Scientist: We start with a nanobody against a bacterial protein, the cytotoxic translational repressor of a toxin-antitoxin stability system.

The target sequence is: MKVQTTGPFDKDYQSLPETVQAQAEKQLTTLLENPHHPSLRIKKIKGHPYVWEGRITKSYRFTFQIVGEVYLLRRIGTHDILKTP

The starting nanobody is: QVQLQESGGGLVQPGGSLTLSCAASGYTSSIYIMGWFRQAPGKENEGVAAITTLLGYTTYADSVKGRFTISRDNAKDTVYLRMNSLKPEDTAIYYCASIDPDSEDLGEYDYWGQGTQVTVSS

Co-folded model of the target and the binder:
Amino acid sequence: MKVQTTGPFDKDYQSLPETVQAQAEKQLTTLLENPHHPSLRIKKIKGHPYVWEGRITKSYRFTFQIVGEVYLLRRIGTHDILKTP
Amino acid sequence: QVQLQESGGGLVQPGGSLTLSCAASGYTSSIYIMGWFRQAPGKENEGVAAITTLLGYTTYADSVKGRFTISRDNAKDTVYLRMNSLKPEDTAIYYCASIDPDSEDLGEYDYWGQGTQVTVSS
């Protein structure tokens, strides 16, 4: 599996504090190594078929699609991103 | 414990180029962001460039944009700072640093190298 970013994800990511960026890099590395790791808390998003939610920290989430062997990263931020995943 | 070691500093003429390297070793955890900082005599430490290790996002200080390039070799725990079009005001000790993702200090770099001197003089 590989990761690929999107325009919205790029903008979201660049607005994060550097500590949250480091935490995101750690969790995305975990997603690539073990997608079932309990810290990721992967789940589907209601009302958005094919979009998944994962956990960065207590307050920060990311969203993605699985396209072939690629995690297509869509959003990252506080839980407000779940309104527009 | 993470150990960071800079190399590649030296004396160069204005308009010249240097490439700095930072090798990371001895981790107790993975390194996820690496940055370069510099301190000129009598001045505060300032951020120069940073790179994220998985996604490869880069940031630069305005004073170095278009002249400096940060990069990373994913097969090695090494980060590079390619410095072109060097000016006397780039003279400083350059430090490599990284963030502990579990740090509670927002925006603080937790691990620091010893520094390497860059001198730009005619």

How does it sit?

Colleague: All structures and binding effects here come from a computer model, with nothing measured. Numbering is sequential along each chain, not by an antibody scheme.

The binder lies across a mostly helical surface. In CDR2, Leu54 and Leu55 cover a hydrophobic patch including target Phe9, Leu28 and Leu32, while their backbones hydrogen-bond to target Glu25. Binder Tyr57 meets target Asp10 and Tyr13. CDR1 and CDR3 cover the target stretch from Pro17 to Lys26, where binder Asp102 forms a salt bridge with Lys26.

Scientist: What does Met34→Val/Thr53→Arg do to the binder?

Colleague: Met34 in CDR1 has no lasting target contact, and Thr53 in CDR2 hydrogen-bonds through its backbone to target Glu25. Predicted binding is stronger, so this mutant becomes the parent for further mutations. Arg53 keeps the backbone bond and Val34 stays out of contact, leaving the gain unexplained.

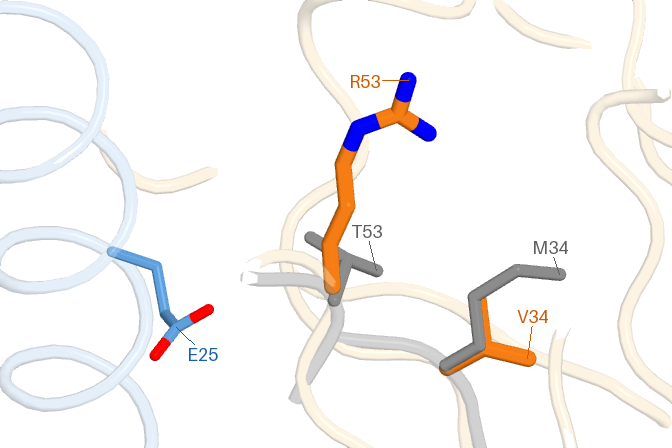
Thr53→Arg/Met34→Val near target Glu25, with old side chains gray, new ones orange and target residues blue. In every panel, a dashed line is a polar contact in that particular model; the text follows the consensus of the predictions, so the two can differ.

Scientist: And Tyr57→Val/Ile99→Pro/Asp105→Phe?

Colleague: Tyr57 hydrogen-bonds to target Asp10 and rests against Tyr13. In CDR3, Ile99 touches target Glu18 and Ala22, while Asp105 has no steady partner. Predicted binding is far weaker, and the parent stays. The model cannot place this mutant reliably. Losing the tyrosine or constraining the loop with proline could each be responsible.

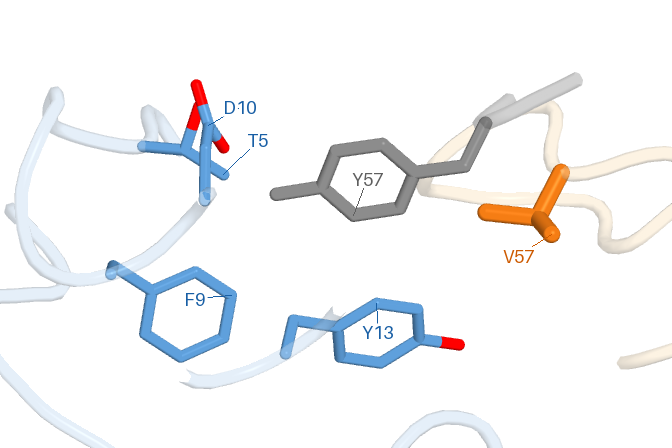
Tyr57→Val beside target Phe9, Asp10 and Tyr13.

Scientist: What about Ser103→Gly?

Colleague: Ser103 is in CDR3, without a persistent target contact. The predicted effect is neutral, so serine remains. Glycine makes no contact either, suggesting this side chain matters little.

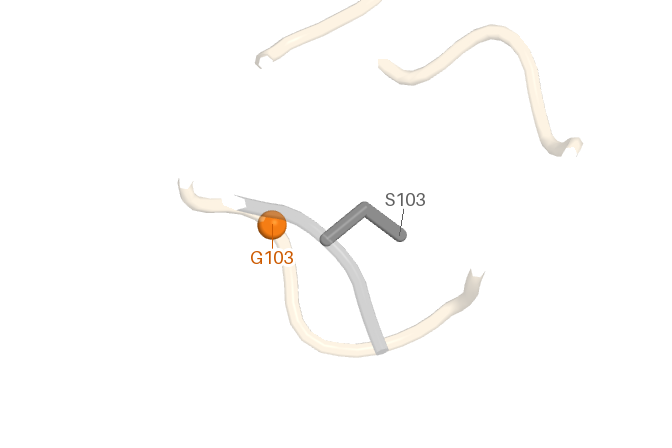
Ser103→Gly, with no target residue close enough to draw.

Scientist: How does Tyr57→Gly/Leu106→Ala/Gly107→Ser fare?

Colleague: Tyr57 engages target Asp10 and Tyr13. In CDR3, Leu106 now leans on target Thr19, which also hydrogen-bonds to the backbone of binder Gly107. The mutant underperforms in silico and is dropped. Gly57 and Ala106 lose touch with the target, and Ser107 only grazes Thr19. Contacts form elsewhere, but binder Glu108 also nears the like-charged target Glu18. Lost packing and repulsion may both contribute.

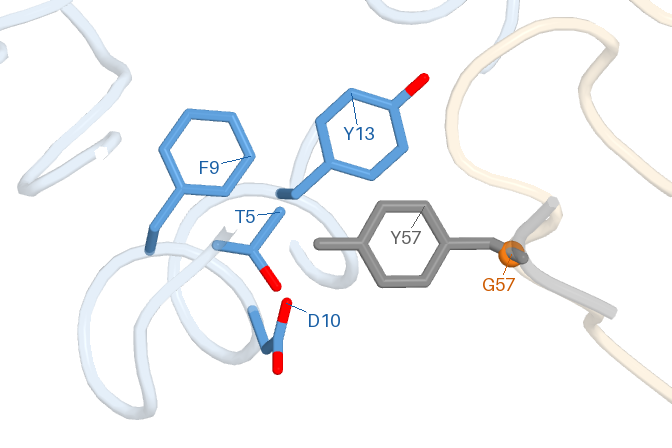
Tyr57→Gly beside target Phe9, Asp10 and Tyr13.

Scientist: What happens with Tyr32→Arg/Arg53→Lys?

Colleague: Tyr32 in CDR1 lies against target Ala22, Glu25 and Lys26, and binder Arg53 has its backbone bond to Glu25. The calculation disfavors the pair, so the parent stands. Both new residues keep those contacts, yet binder Leu106 and Gly107 let go of target Thr19, hinting at a shift that reaches CDR3.

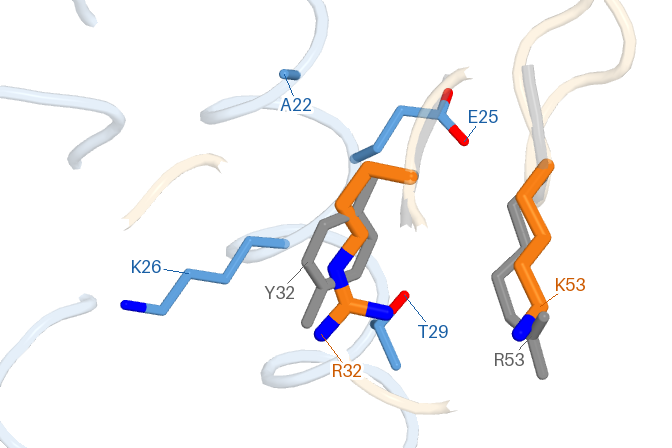
Tyr32→Arg/Arg53→Lys with target Ala22, Glu25, Lys26 and Thr29.

Scientist: And Tyr32→Arg alone?

Colleague: This removes the same ring from target Ala22, Glu25 and Lys26. Predicted binding is weaker, and tyrosine stays. Arg32 reaches the same residues, but the Thr19 contacts vanish again, as does binder Pro101's backbone bond to target Gln23. Arginine is therefore enough to do harm, perhaps because a flexible cation near target Lys26 replaces a flat ring poorly.

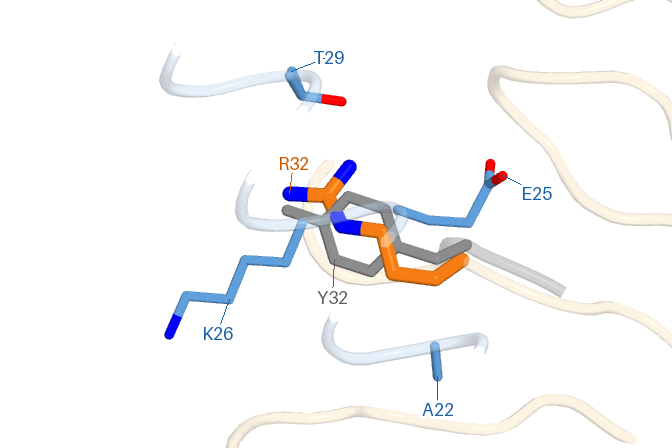
Tyr32→Arg with target Ala22, Glu25, Lys26 and Thr29.

Scientist: What about its neighbor, Ile33→Pro?

Colleague: Ile33 touches target Gln21 and Ala22. The predicted effect is strongly negative, and the mutation is discarded. No dependable binding arrangement emerges. Proline restricts the backbone and lacks an amide hydrogen, so it may distort the end of CDR1.

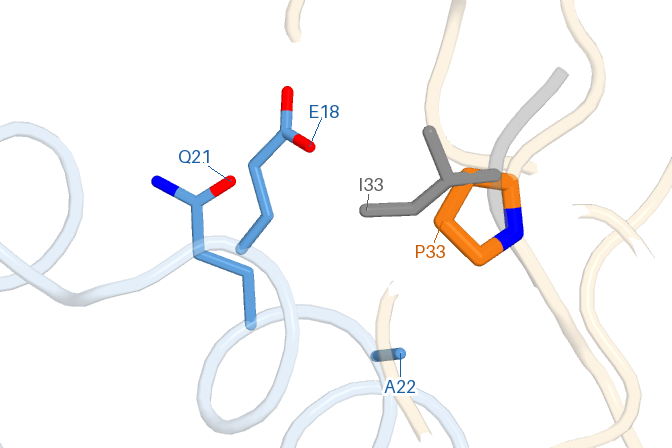
Ile33→Pro near target Glu18, Gln21 and Ala22.

Scientist: How about Leu55→Arg?

Colleague: Leu55 nestles among target Thr5, Phe9, Tyr13, Glu25 and Leu28, with a backbone bond to Glu25. The mutant is predicted to bind far more weakly, so leucine stays. Its placement on the target is uncertain. Burying a charge in that largely hydrophobic pocket is probably too costly, even with a glutamate nearby.

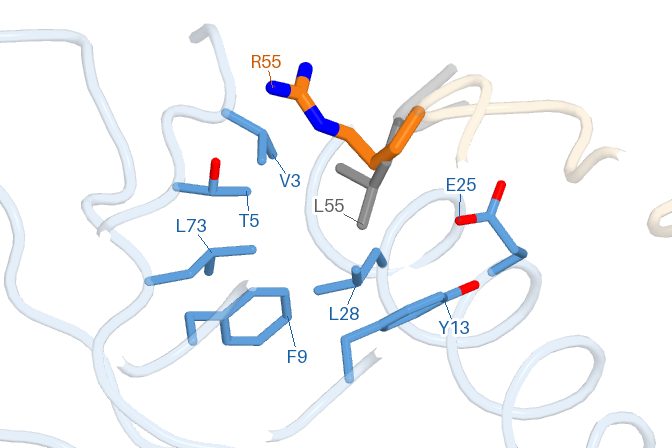
Leu55→Arg among target Phe9, Tyr13, Glu25 and Leu28.

Scientist: And Ile33→Lys?

Colleague: The isoleucine still sits against target Gln21 and Ala22. This mutant outperforms the parent in silico and replaces it. Lys33 forms a salt bridge with target Glu18, and binder Tyr32 gains a hydrogen bond to Glu18 while leaving target Lys26. At target Glu25, binder Thr52 gains a hydrogen bond and Arg53 loses one. Pairing with Glu18's negative charge is the likely benefit.

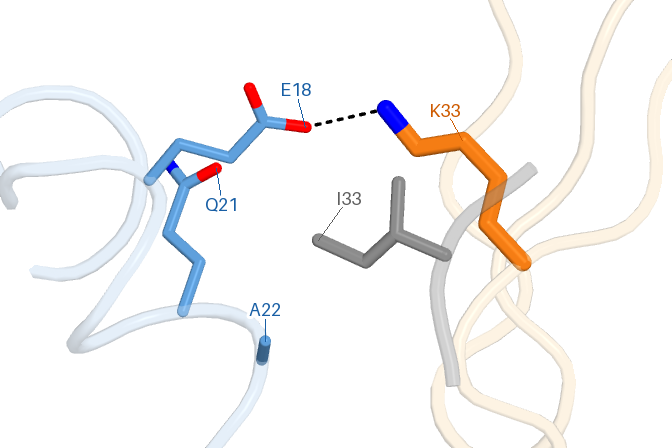
Ile33→Lys near target Glu18, Gln21 and Ala22.

Scientist: What comes of Thr52→Lys/Pro101→Gly?

Colleague: Thr52 in CDR2 has that bond to target Glu25. Pro101 in CDR3 rests on target Ala22 and Lys26, with a backbone bond to Gln23. The predicted effect is negative, and the parent is retained. Lys52 hydrogen-bonds to target Tyr13 and Gln21, but Gly101 only brushes Ala22, and binder Asp102 loses its bond to Gln23. Glycine may loosen the loop, though the two mutations cannot be separated here.

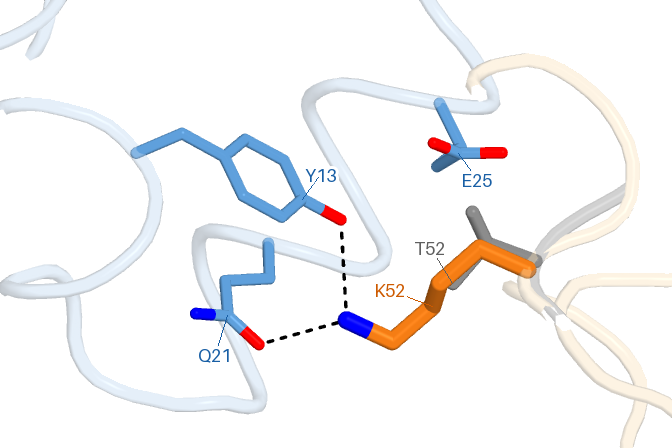
Thr52→Lys with target Tyr13, Gln21 and Glu25.

Scientist: What does Tyr57→Arg do?

Colleague: The tyrosine hydrogen-bonds to target Asp10 and lies against both it and Tyr13. Predicted binding is much weaker, so tyrosine is kept. Arg57 does form a salt bridge with Asp10 and still touches Tyr13, so the contacts alone don't explain the drop. The ring's shape may matter more than charge pairing.

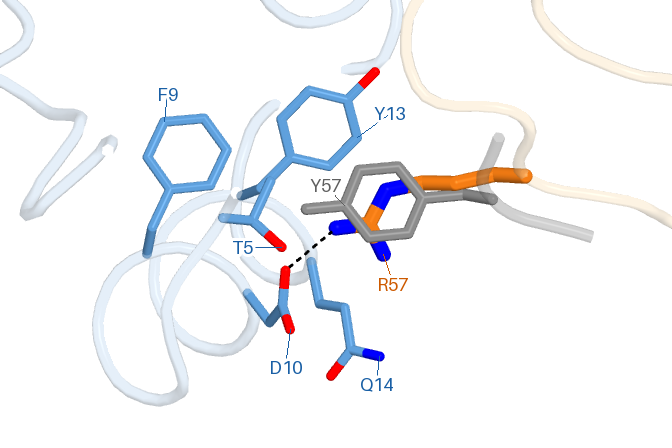
Tyr57→Arg beside target Asp10, Tyr13 and Gln14.

Scientist: And Leu54→Phe/Tyr57→Gln/Leu106→Phe?

Colleague: Leu54 contacts target Val3, Leu28 and Leu32, Tyr57 holds target Asp10 and Tyr13, and Leu106 now spans target Glu18, Thr19 and Ala22. The calculation heavily disfavors this mutant, and it is set aside. The model finds no convincing way to seat it. The phenylalanines may crowd their sites, or losing Tyr57 may suffice.

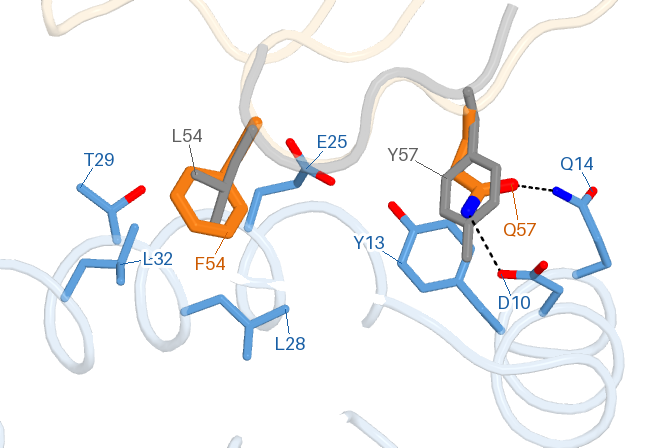
Leu54→Phe/Tyr57→Gln with target Asp10, Tyr13, Leu28 and Leu32.

Scientist: How does Tyr32→Phe/Leu54→Tyr/Leu55→Tyr compare?

Colleague: Tyr32 hydrogen-bonds to target Glu18, while the leucines fill the patch around target Leu28. The mutant underperforms badly in silico, leaving the parent in place. Its binding geometry is unresolved. Bulky, more polar tyrosines may not fit the leucine sites, and Phe32 lacks a hydroxyl, but no single cause is isolated.

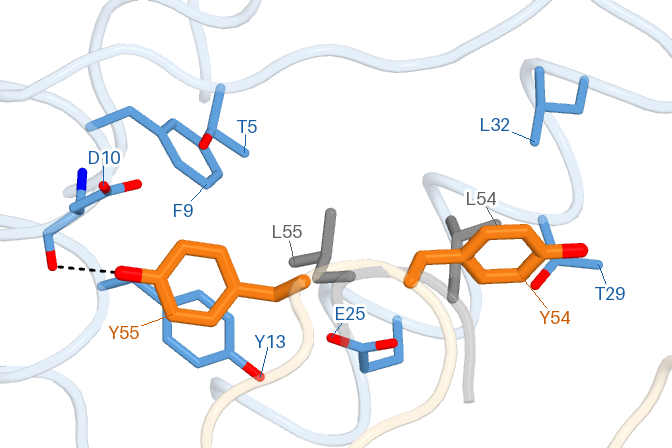
Leu54→Tyr/Leu55→Tyr with target Phe9, Tyr13, Glu25 and Leu32.

Scientist: What about Tyr57→Phe?

Colleague: This removes just the hydroxyl from the residue bonded to target Asp10. It is predicted to bind more weakly and is not kept. Phe57 still lies against target Asp10 and Tyr13, but the hydrogen bond is gone. The loss is smaller than with arginine, suggesting that both ring and hydroxyl contribute.

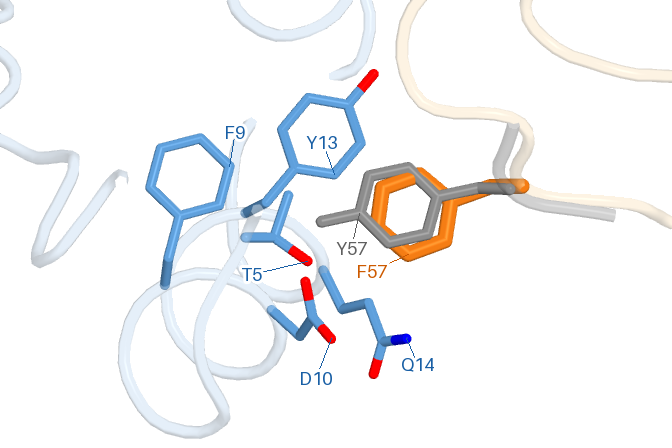
Tyr57→Phe beside target Asp10, Tyr13 and Gln14.

Scientist: And Asp105→Arg?

Colleague: Asp105 in CDR3 has no regular partner on the target. The calculation favors this mutant, which becomes the parent. Arg105 has no partner either, so direct contacts offer no explanation. Reversing the charge might improve longer-range attraction to the site's acidic residues.

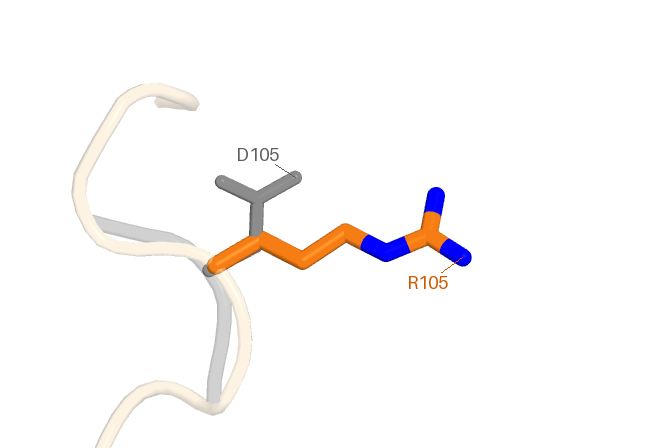
Asp105→Arg, with no target residue close enough to draw.

Scientist: What happens with Ser29→Leu/Thr52→Lys/Pro101→Ala?

Colleague: Ser29 in CDR1 makes no stable contact, Thr52 bonds to target Glu25, and Pro101 meets target Ala22, Gln23 and Lys26. The mutant is predicted to bind more tightly, and all three mutations carry forward. Leu29 reaches target Thr29 and Glu33, and binder Arg53 gains a hydrogen bond to that threonine. Lys52 bonds to target Tyr13 and Gln21, while Ala101 only skims proline's former partners.

Lys52 makes the same bonds in the disfavored mutant with Gly101, so they don't guarantee a gain. The difference may lie in Leu29's added packing, alanine being less flexible than glycine, or both.

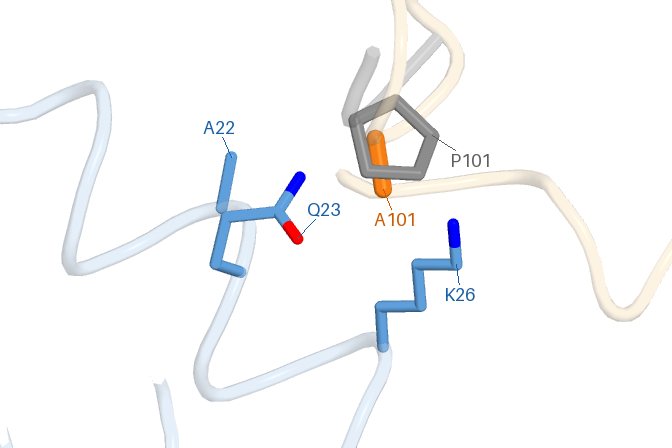
Pro101→Ala with target Ala22, Gln23 and Lys26.

Scientist: How about Leu29→Ile?

Colleague: Leu29 rests against target Thr29 and Glu33. The predicted effect is negative, so leucine remains. Ile29 keeps only the threonine contact, and binder Leu54 loses target Leu32. Branching closer to the backbone probably gives isoleucine less useful reach.

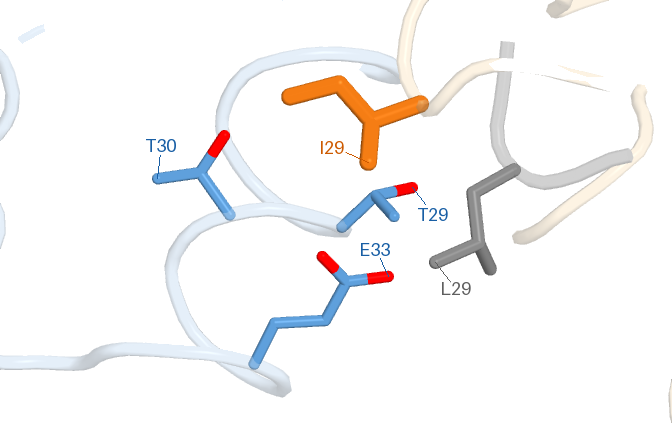
Leu29→Ile near target Thr29, Thr30 and Glu33.

Scientist: And Tyr57→Asn/Asp102→Phe?

Colleague: Tyr57 engages target Asp10 and Tyr13. Asp102 in CDR3 hydrogen-bonds to target Gln23 and forms a salt bridge with Lys26. Predicted binding is far weaker, and the parent holds. Asn57 scarcely reaches Tyr13, while Phe102 touches target Lys26 and Thr29 without either polar interaction. Losses in both loops probably add up.

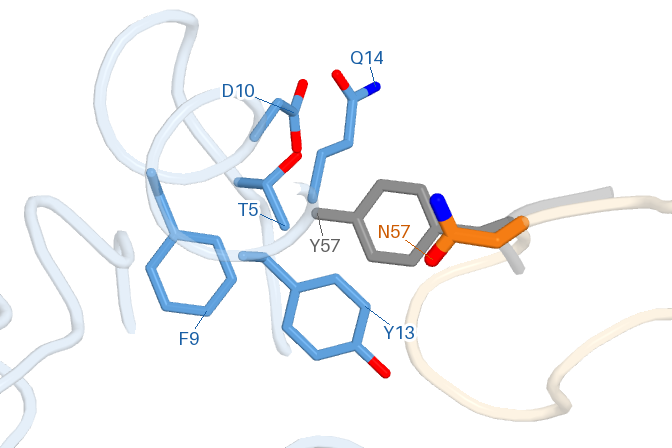
Tyr57→Asn beside target Asp10, Tyr13 and Gln14.

Scientist: Which design is best overall?

Colleague: The current parent, carrying Ser29→Leu/Ile33→Lys/Met34→Val/Thr52→Lys/Thr53→Arg/Pro101→Ala/Asp105→Arg. Its predicted binding is far stronger than the starting design's, and its interface is modelled with confidence.

Its sequence is: QVQLQESGGGLVQPGGSLTLSCAASGYTLSIYKVGWFRQAPGKENEGVAAIKRLLGYTTYADSVKGRFTISRDNAKDTVYLRMNSLKPEDTAIYYCASIDADSERLGEYDYWGQGTQVTVSS

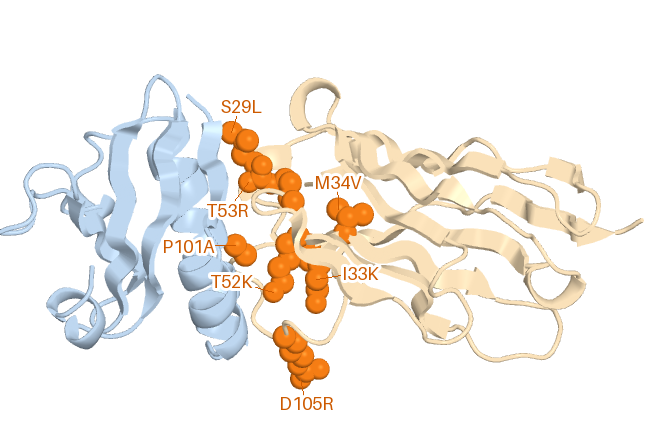
The whole final complex, with the target pale blue, the binder pale orange and side chains that differ from the start as orange spheres.

Scientist: So what does this target want from a binder?

Colleague: The predictions favor a CDR2 core of leucines at 54 and 55, covering the hydrophobic patch around target Leu28 with their backbones bonded to Glu25. Position 57 needs tyrosine, offering a ring to target Tyr13 and a hydroxyl to Asp10.

In CDR1, they favor Tyr32 and a positive Lys33 facing target Glu18, and leucine over isoleucine at 29. The best design also pairs Lys52 with target Tyr13 and Gln21, Asp102 with target Lys26, and Leu106 with the target surface around Thr19, though none of these is tested alone. Arginine is preferred to aspartate at 105 despite making no steady contact.

The predictions argue against replacing Tyr57, putting arginine at 32 or 55, or placing proline at 33. Aromatic residues at 54 and 55 also look risky, although they appear only in combinations. Positive charge seems useful around the core, provided it doesn't displace the leucines and tyrosines that carry the interface.